# Fitting a helical minibinder to an HTH cro/C1-type domain-containing protein

The chemical problem posed by this HTH cro/C1-type domain-containing protein is a mixed surface, where exposed leucine, valine and phenylalanine side chains lie among charged residues and open loops. A binder has to cover the nonpolar patches while accommodating the polar groups around them. The starting point is a 94-residue helical minibinder.

Target sequence: MDFDLGARLRALRLRHGLSQRELAKRAGVTNGTISMIEQNRTSPAVGSLKKVLDGFPIALSDFFASDFSSHQKIFFSKDELTELSEGKISYRQIGRDLTGKALQMLHEVYAPGADTGRSMLSHQGEEAGVVVKGKLEVTVGADRKVLSSGDAYYFESQRPHRFRCIGDEDAVIVSACTPPSF

Starting binder: SRRERELRRFVEILSEVLKDFGLSPEEIREIVRAVEEYFRRYEEAVKEGRVRRVSPRFLFRKLARFALDLIARNFEEMDVEELAELYEAIRRRQ

All structures and outcomes here are computed, based on assessment of predicted interfaces, and none is measured. Each step applies a pair of mutations to the working design, the best so far, and is compared with it. Target residues are always identified as such; all others belong to the binder.

## Helix 4 and the binder loops

Step 1 introduces V80A and E81L, and computed binding goes up. At the start of helix 4, V80 lies against target L5, P44, V46, L49 and F64. Alanine retains only the packing and backbone hydrogen bond with target P44. Next door, E81 merely grazes target S43, whereas leucine rests on target L5 and S43. A nonpolar side chain at 81 may make up for the smaller one at 80, although their effects are not separated. Both mutations enter the working design.

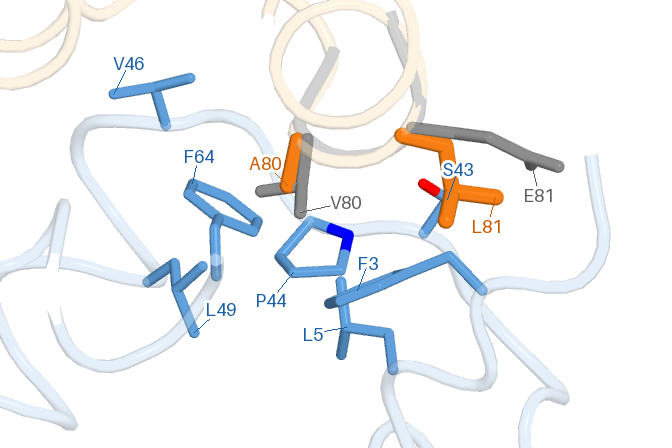
V80A and E81L near target L5, S43, P44 and V46, with old side chains in gray, new ones in orange and target residues in blue. The close-ups each come from a single predicted structure, whose polar contacts are dashed; the text follows the consensus of the predictions, so the two can differ.

In step 2, E48H and F58V leave predicted binding about the same. Position 48, in helix 2, only brushes target M120 with either side chain. In helix 3, valine meets target L84 as phenylalanine does, so an aromatic ring seems unnecessary there. R61 loses its bonds to target R96 and D97 without an evident net cost. The pair is not kept.

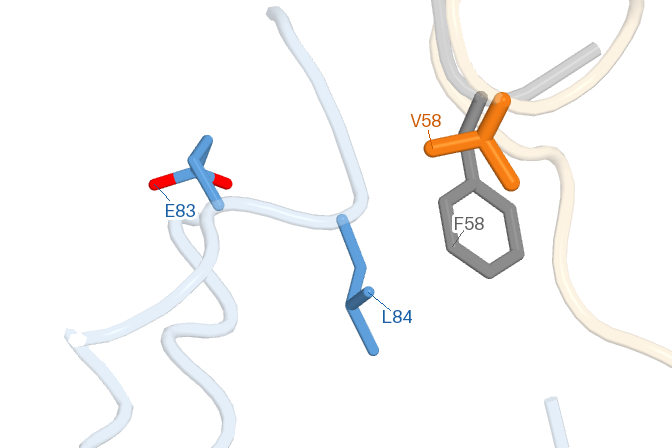
F58V beside target E83 and L84.

Step 3 combines F75Y and D79E, with no clear change in computed binding. Both sit in the loop before helix 4. Either ring at 75 makes only marginal contact with target V46. The longer glutamate at 79 gives up the hydrogen bond to target S43, while A80 gains contact with target L49. The working design stays as it is.

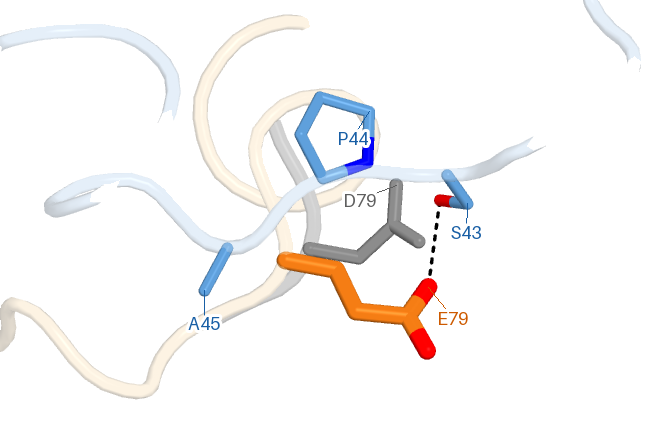
D79E with target S43, P44 and A45.

R3M and A80Q, in step 4, are predicted to impair binding. Methionine in helix 1 removes the salt bridge from R3 to target E86. Glutamine reaches target L5 and L49 and hydrogen-bonds to target S43, but L81 loses its packing, and R61 its salt bridge with target D97. The amide may be a poor fit among nonpolar side chains, or the lost salt bridges may be responsible. Both mutations are dropped.

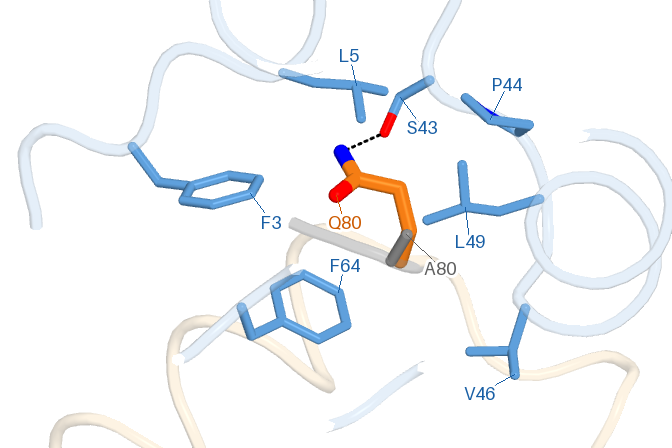
A80Q among target L5, S43, P44 and L49.

With V54Y and L81G in step 5, the design ranks about level. Tyrosine at loop position 54 lies on target F182, as valine does. Glycine gives up the packing of L81 on target L5 and S43, while S55 gains a hydrogen bond to the backbone of target E83 and F58 reaches target F182. These gains may offset the loss, or the leucine may contribute little. Neither mutation is retained.

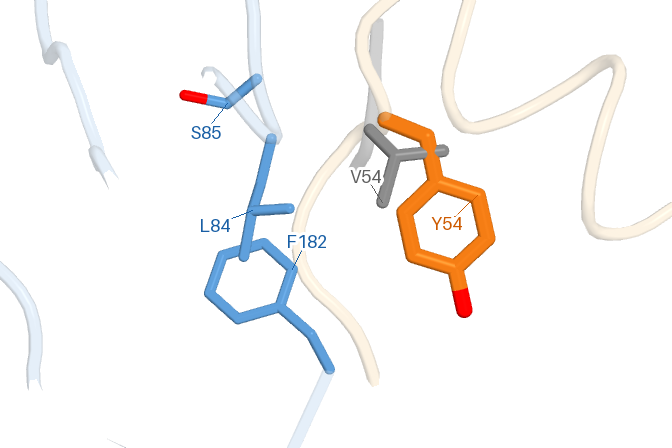
V54Y near target L84, S85 and F182.

Step 6 pairs S55L with A80V, and computed binding holds steady. Leucine at loop position 55 spreads across target E83 to E86 and preserves the backbone hydrogen bond with target L84. Valine recovers its original nonpolar contacts, but L81 shifts from target L5 to target F3, and P56 leaves target E86. Valine thus appears tolerable at 80, though the extra packing brings no net predicted gain. The pair is set aside.

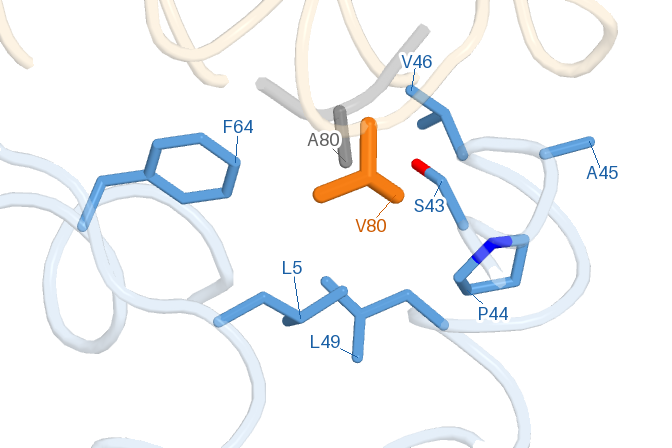
A80V among target L5, P44, V46, L49 and F64.

## Helix 3 and its neighbors

The D69N and A84L variant of step 7 underperforms in silico and is discarded. In helix 3, asparagine still hydrogen-bonds to the side chain of target S61 but loses the bond that aspartate makes to its backbone. In helix 4, leucine meets the same target F3 and F64 as alanine. Added bulk in a space that alanine already fills could explain the decline, as could the missing hydrogen bond.

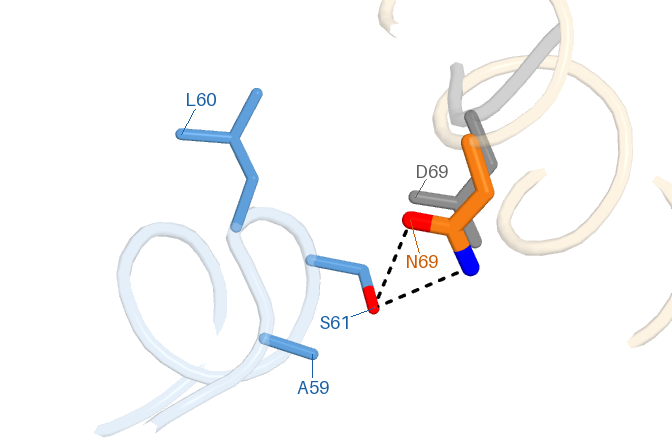
D69N beside target A59, L60 and S61.

Step 8, V54I with L68E, is predicted to diminish binding. Isoleucine maintains the contact with target F182. L68, in helix 3, covers target S61 and F64, whereas glutamate loses the phenylalanine and scarcely reaches the serine. R65 and D69 also stop packing on target S61. Putting a carboxylate in place of a nonpolar partner for the ring is the likelier cause. The working design is unchanged.

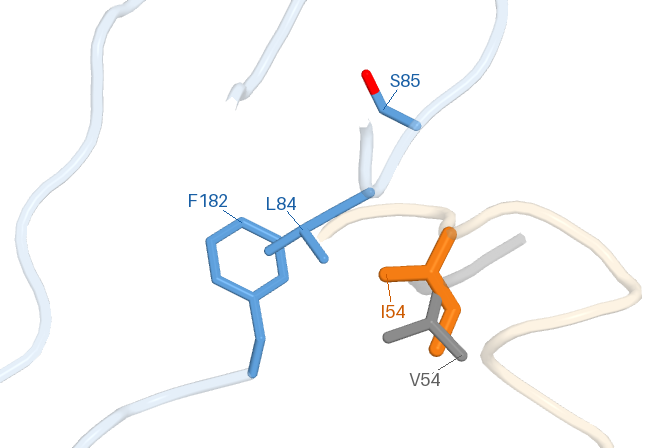
V54I near target L84, S85 and F182.

Computed binding goes down with R65Y and F75Y in step 9. From helix 3, R65 forms salt bridges with target D62 and D97 and a hydrogen bond to target T99. Tyrosine packs against target S61 and D97 but makes none of these bonds, and R61 and D69 lose polar contacts too. Since F75Y is tolerated in step 3, the result points to the loss of a positive charge between the target's aspartates. Neither mutation is kept.

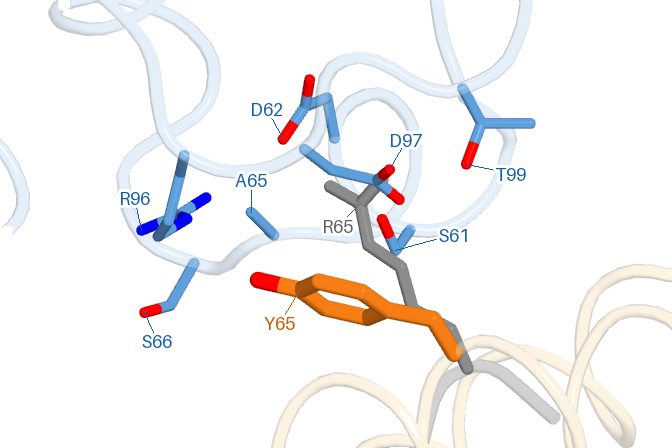
R65Y among target S61, D62, D97 and T99.

Step 10 introduces R52S and A72R, and the design ranks far lower. The loop residue R52 lays its long side chain against target Y91, L121 and F182 and pairs its charge with target E127. Serine loses nearly all of this, and the backbone hydrogen bond between G49 and target S122 also disappears. Arginine at 72, in helix 3, extends beyond target L60 to target V46 and K50, bringing like charges together. Both the emptied site and the added bulk may be costly, and the pair is dropped.

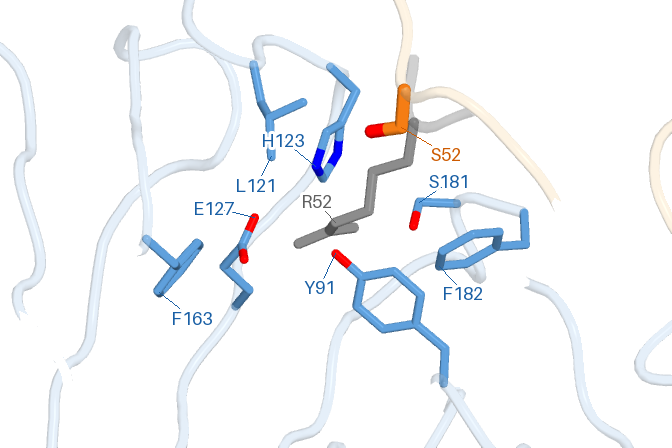
R52S with target Y91, L121, E127 and F182.

A72E and E76M, in step 11, are predicted to impair binding. The salt bridge with target K50 moves from loop position 76 to position 72, while methionine preserves the backbone hydrogen bonds with target V46 and G47. D69 loses part of its hold on target S61, and R61 its salt bridge with target D97. A longer side chain at 72 may disturb the seating of helix 3 even when its charge is complementary. The mutations are not carried forward.

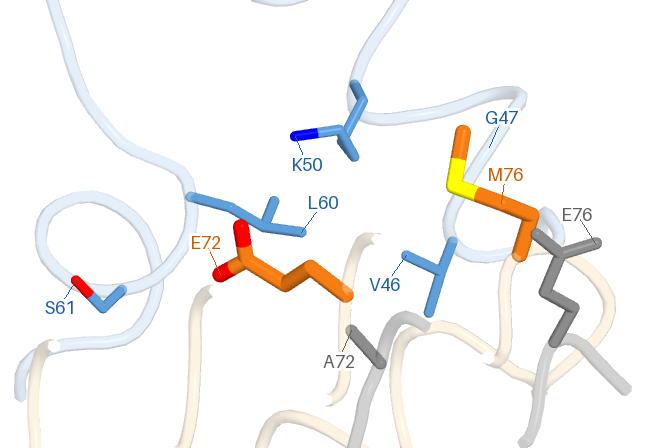
E76M and A72E near target V46, G47, K50 and L60.

In step 12, D69M and E76R make little difference to computed binding. Methionine forfeits the hydrogen bonds to target S61. Arginine loses the salt bridge with target K50 but keeps the backbone bonds at 76, and A80 and L81 gain contacts. Neither acidic side chain seems indispensable, which shifts suspicion toward A84L in step 7 and A72E in step 11. The working design stands.

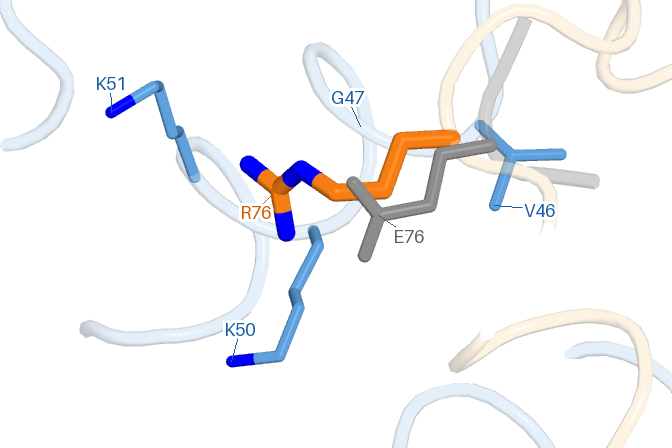
E76R beside target V46, G47, K50 and K51.

## The ends of the helices

Step 13, K47E with D79P, is predicted to boost binding. Position 47, in helix 2, hydrogen-bonds to target S119 through its backbone, and this survives the charge reversal. Proline gives up the hydrogen bond to target S43 and lies loosely along target P44 to V46. A80 gains target L49, while L81 loses its packing on target S43. Proline may stiffen the entry into helix 4, but the contacts do not explain the gain. Both mutations join the working design.

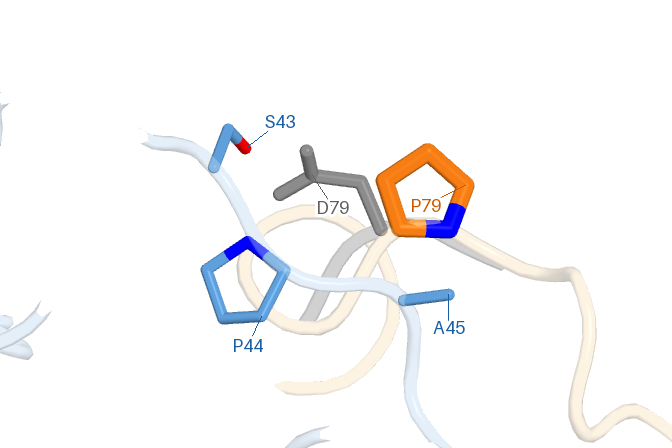
D79P alongside target S43, P44 and A45.

With L68I and A72G in step 14, the design outperforms the working design in silico and replaces it. Isoleucine preserves the nonpolar contact with target F64 and the packing on target S61. By this stage alanine at 72 only skims target V46, K50 and L60, and glycine trims even that. D69 gains a hydrogen bond to the backbone of target L60, suggesting that helix 3 settles closer. The credit cannot be divided between the mutations.

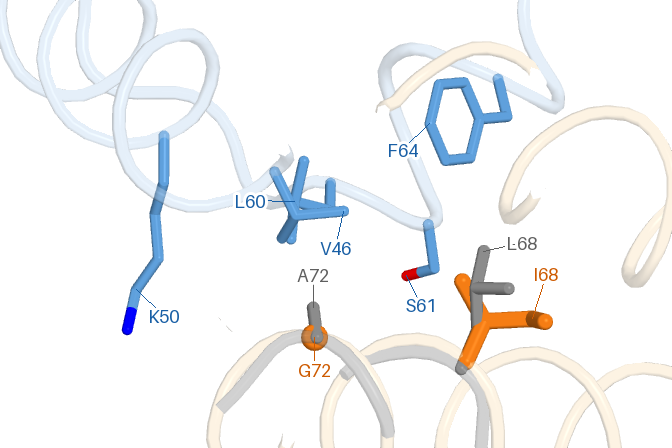
L68I and A72G facing target V46, L60, S61 and F64.

## The interface margins and adjoining helix faces

Step 15 makes R50G and E77G, and computed binding falls. Both loop residues are peripheral, with R50 grazing target S122 and H123 and E77 grazing target A45. The contacts change too little to account for the result. Glycine may loosen loops whose neighboring residues make backbone hydrogen bonds to the target. The pair is discarded.

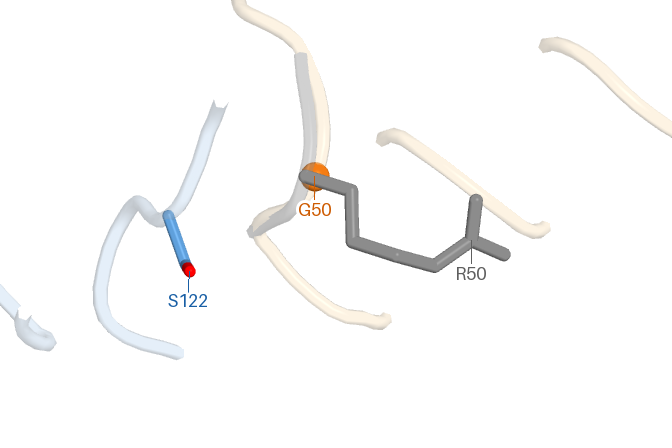
R50G near target S122.

F58L and G72Y, in step 16, are predicted to diminish binding sharply. Leucine still meets target L84, as valine does in step 2. Tyrosine presses against target V46, K50 and L60, and R65 loses its hydrogen bond to target T99. Together with the arginine and glutamate variants, this suggests that 72 has little room for a large side chain, whatever its charge. Neither mutation is adopted.

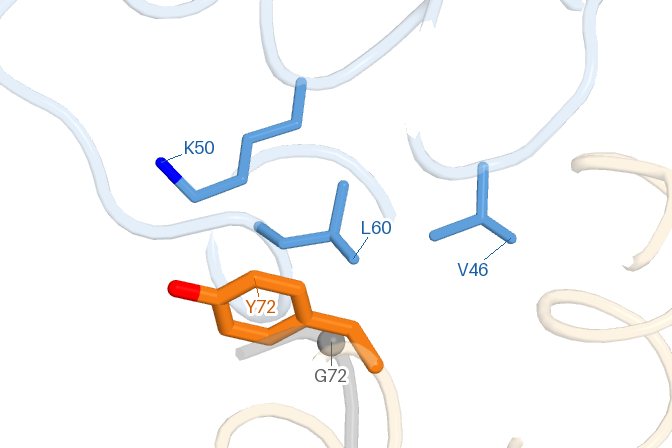
G72Y against target V46, K50 and L60.

The E48I and A80E design of step 17 ranks much lower and is set aside. Position 48 remains at the fringe of target M120. Glutamate at 80 keeps the backbone bond with target P44 and reaches target L5, but it loses target L49, and L81 no longer packs on target L5. The probable cost is a charge placed in a nonpolar pocket without a partner, consistent with the milder decline seen with glutamine.

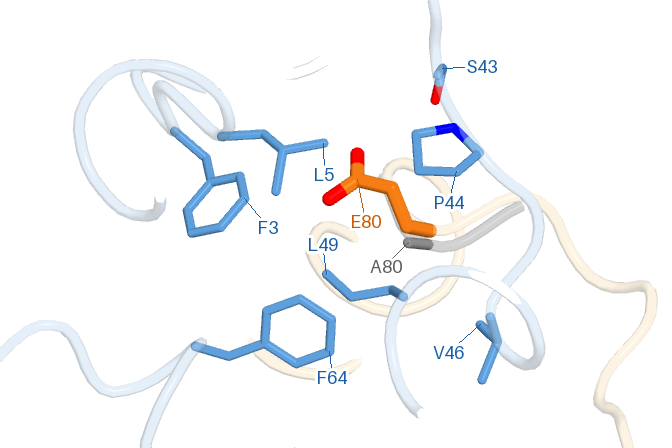
A80E among target L5, P44, V46 and L49.

Step 18, S55H with F75W, underperforms in silico. Histidine keeps the backbone bond with target L84 but shifts its packing from target S85 to E86. P56 loses contact with that glutamate, and R61 loses its hydrogen bond to target R96. Tryptophan adds bulk while still only brushing target V46. Leucine at 55 and tyrosine at 75 are tolerated in earlier steps, so the contacts give no clear cause. Both mutations are dropped.

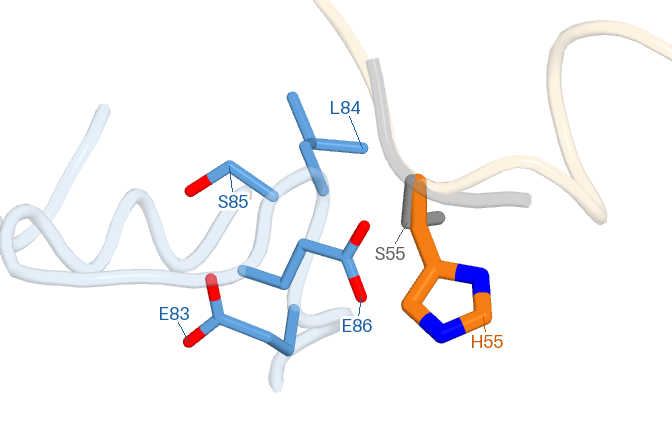
S55H beside target E83, L84, S85 and E86.

## The resulting interface

The best design overall comes from step 14 and carries K47E, L68I, A72G, D79P, V80A and E81L. It ranks far higher than the starting design, and its interface is predicted with confidence.

Final binder: SRRERELRRFVEILSEVLKDFGLSPEEIREIVRAVEEYFRRYEEAVEEGRVRRVSPRFLFRKLARFAIDLIGRNFEEMPALELAELYEAIRRRQ

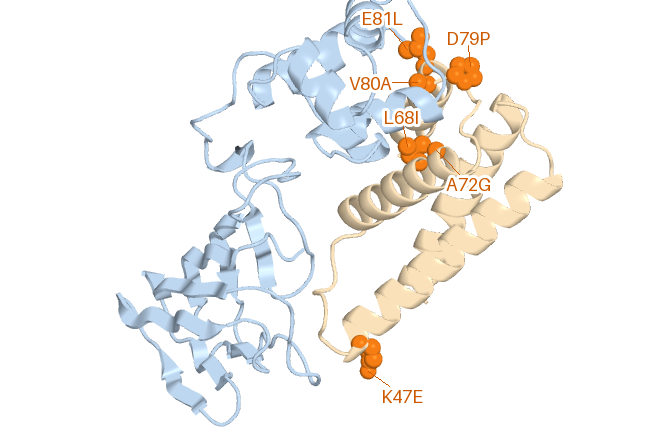
The whole final complex, with the target in pale blue, the binder in pale orange and side chains that differ from the start as orange spheres.

Because mutations come in pairs, preferences at single positions remain inferences. The predictions favor a nonpolar face over target F3, L5, V46, L49 and F64, formed by isoleucine or leucine at 68, alanine or valine at 80, and L81, L83, A84 and Y87. They favor glycine or alanine at 72, and proline at 79 in combination with glutamate at 47. Arginine suits position 52, between the target's aromatic rings and its E127, and position 65, between target D62 and D97. Backbone hydrogen bonds from 47, 49, 55, 76, 78 and 80 secure the modelled interface, while the side chains at 54, 58, 69 and 76 appear more adaptable.

The predictions disfavor large side chains at 72, polar or charged ones at 68 and 80, and removal of the arginines at 52 and 65. More tentatively, they argue against added bulk at 84 and against glycines at loop positions 50 and 77 together.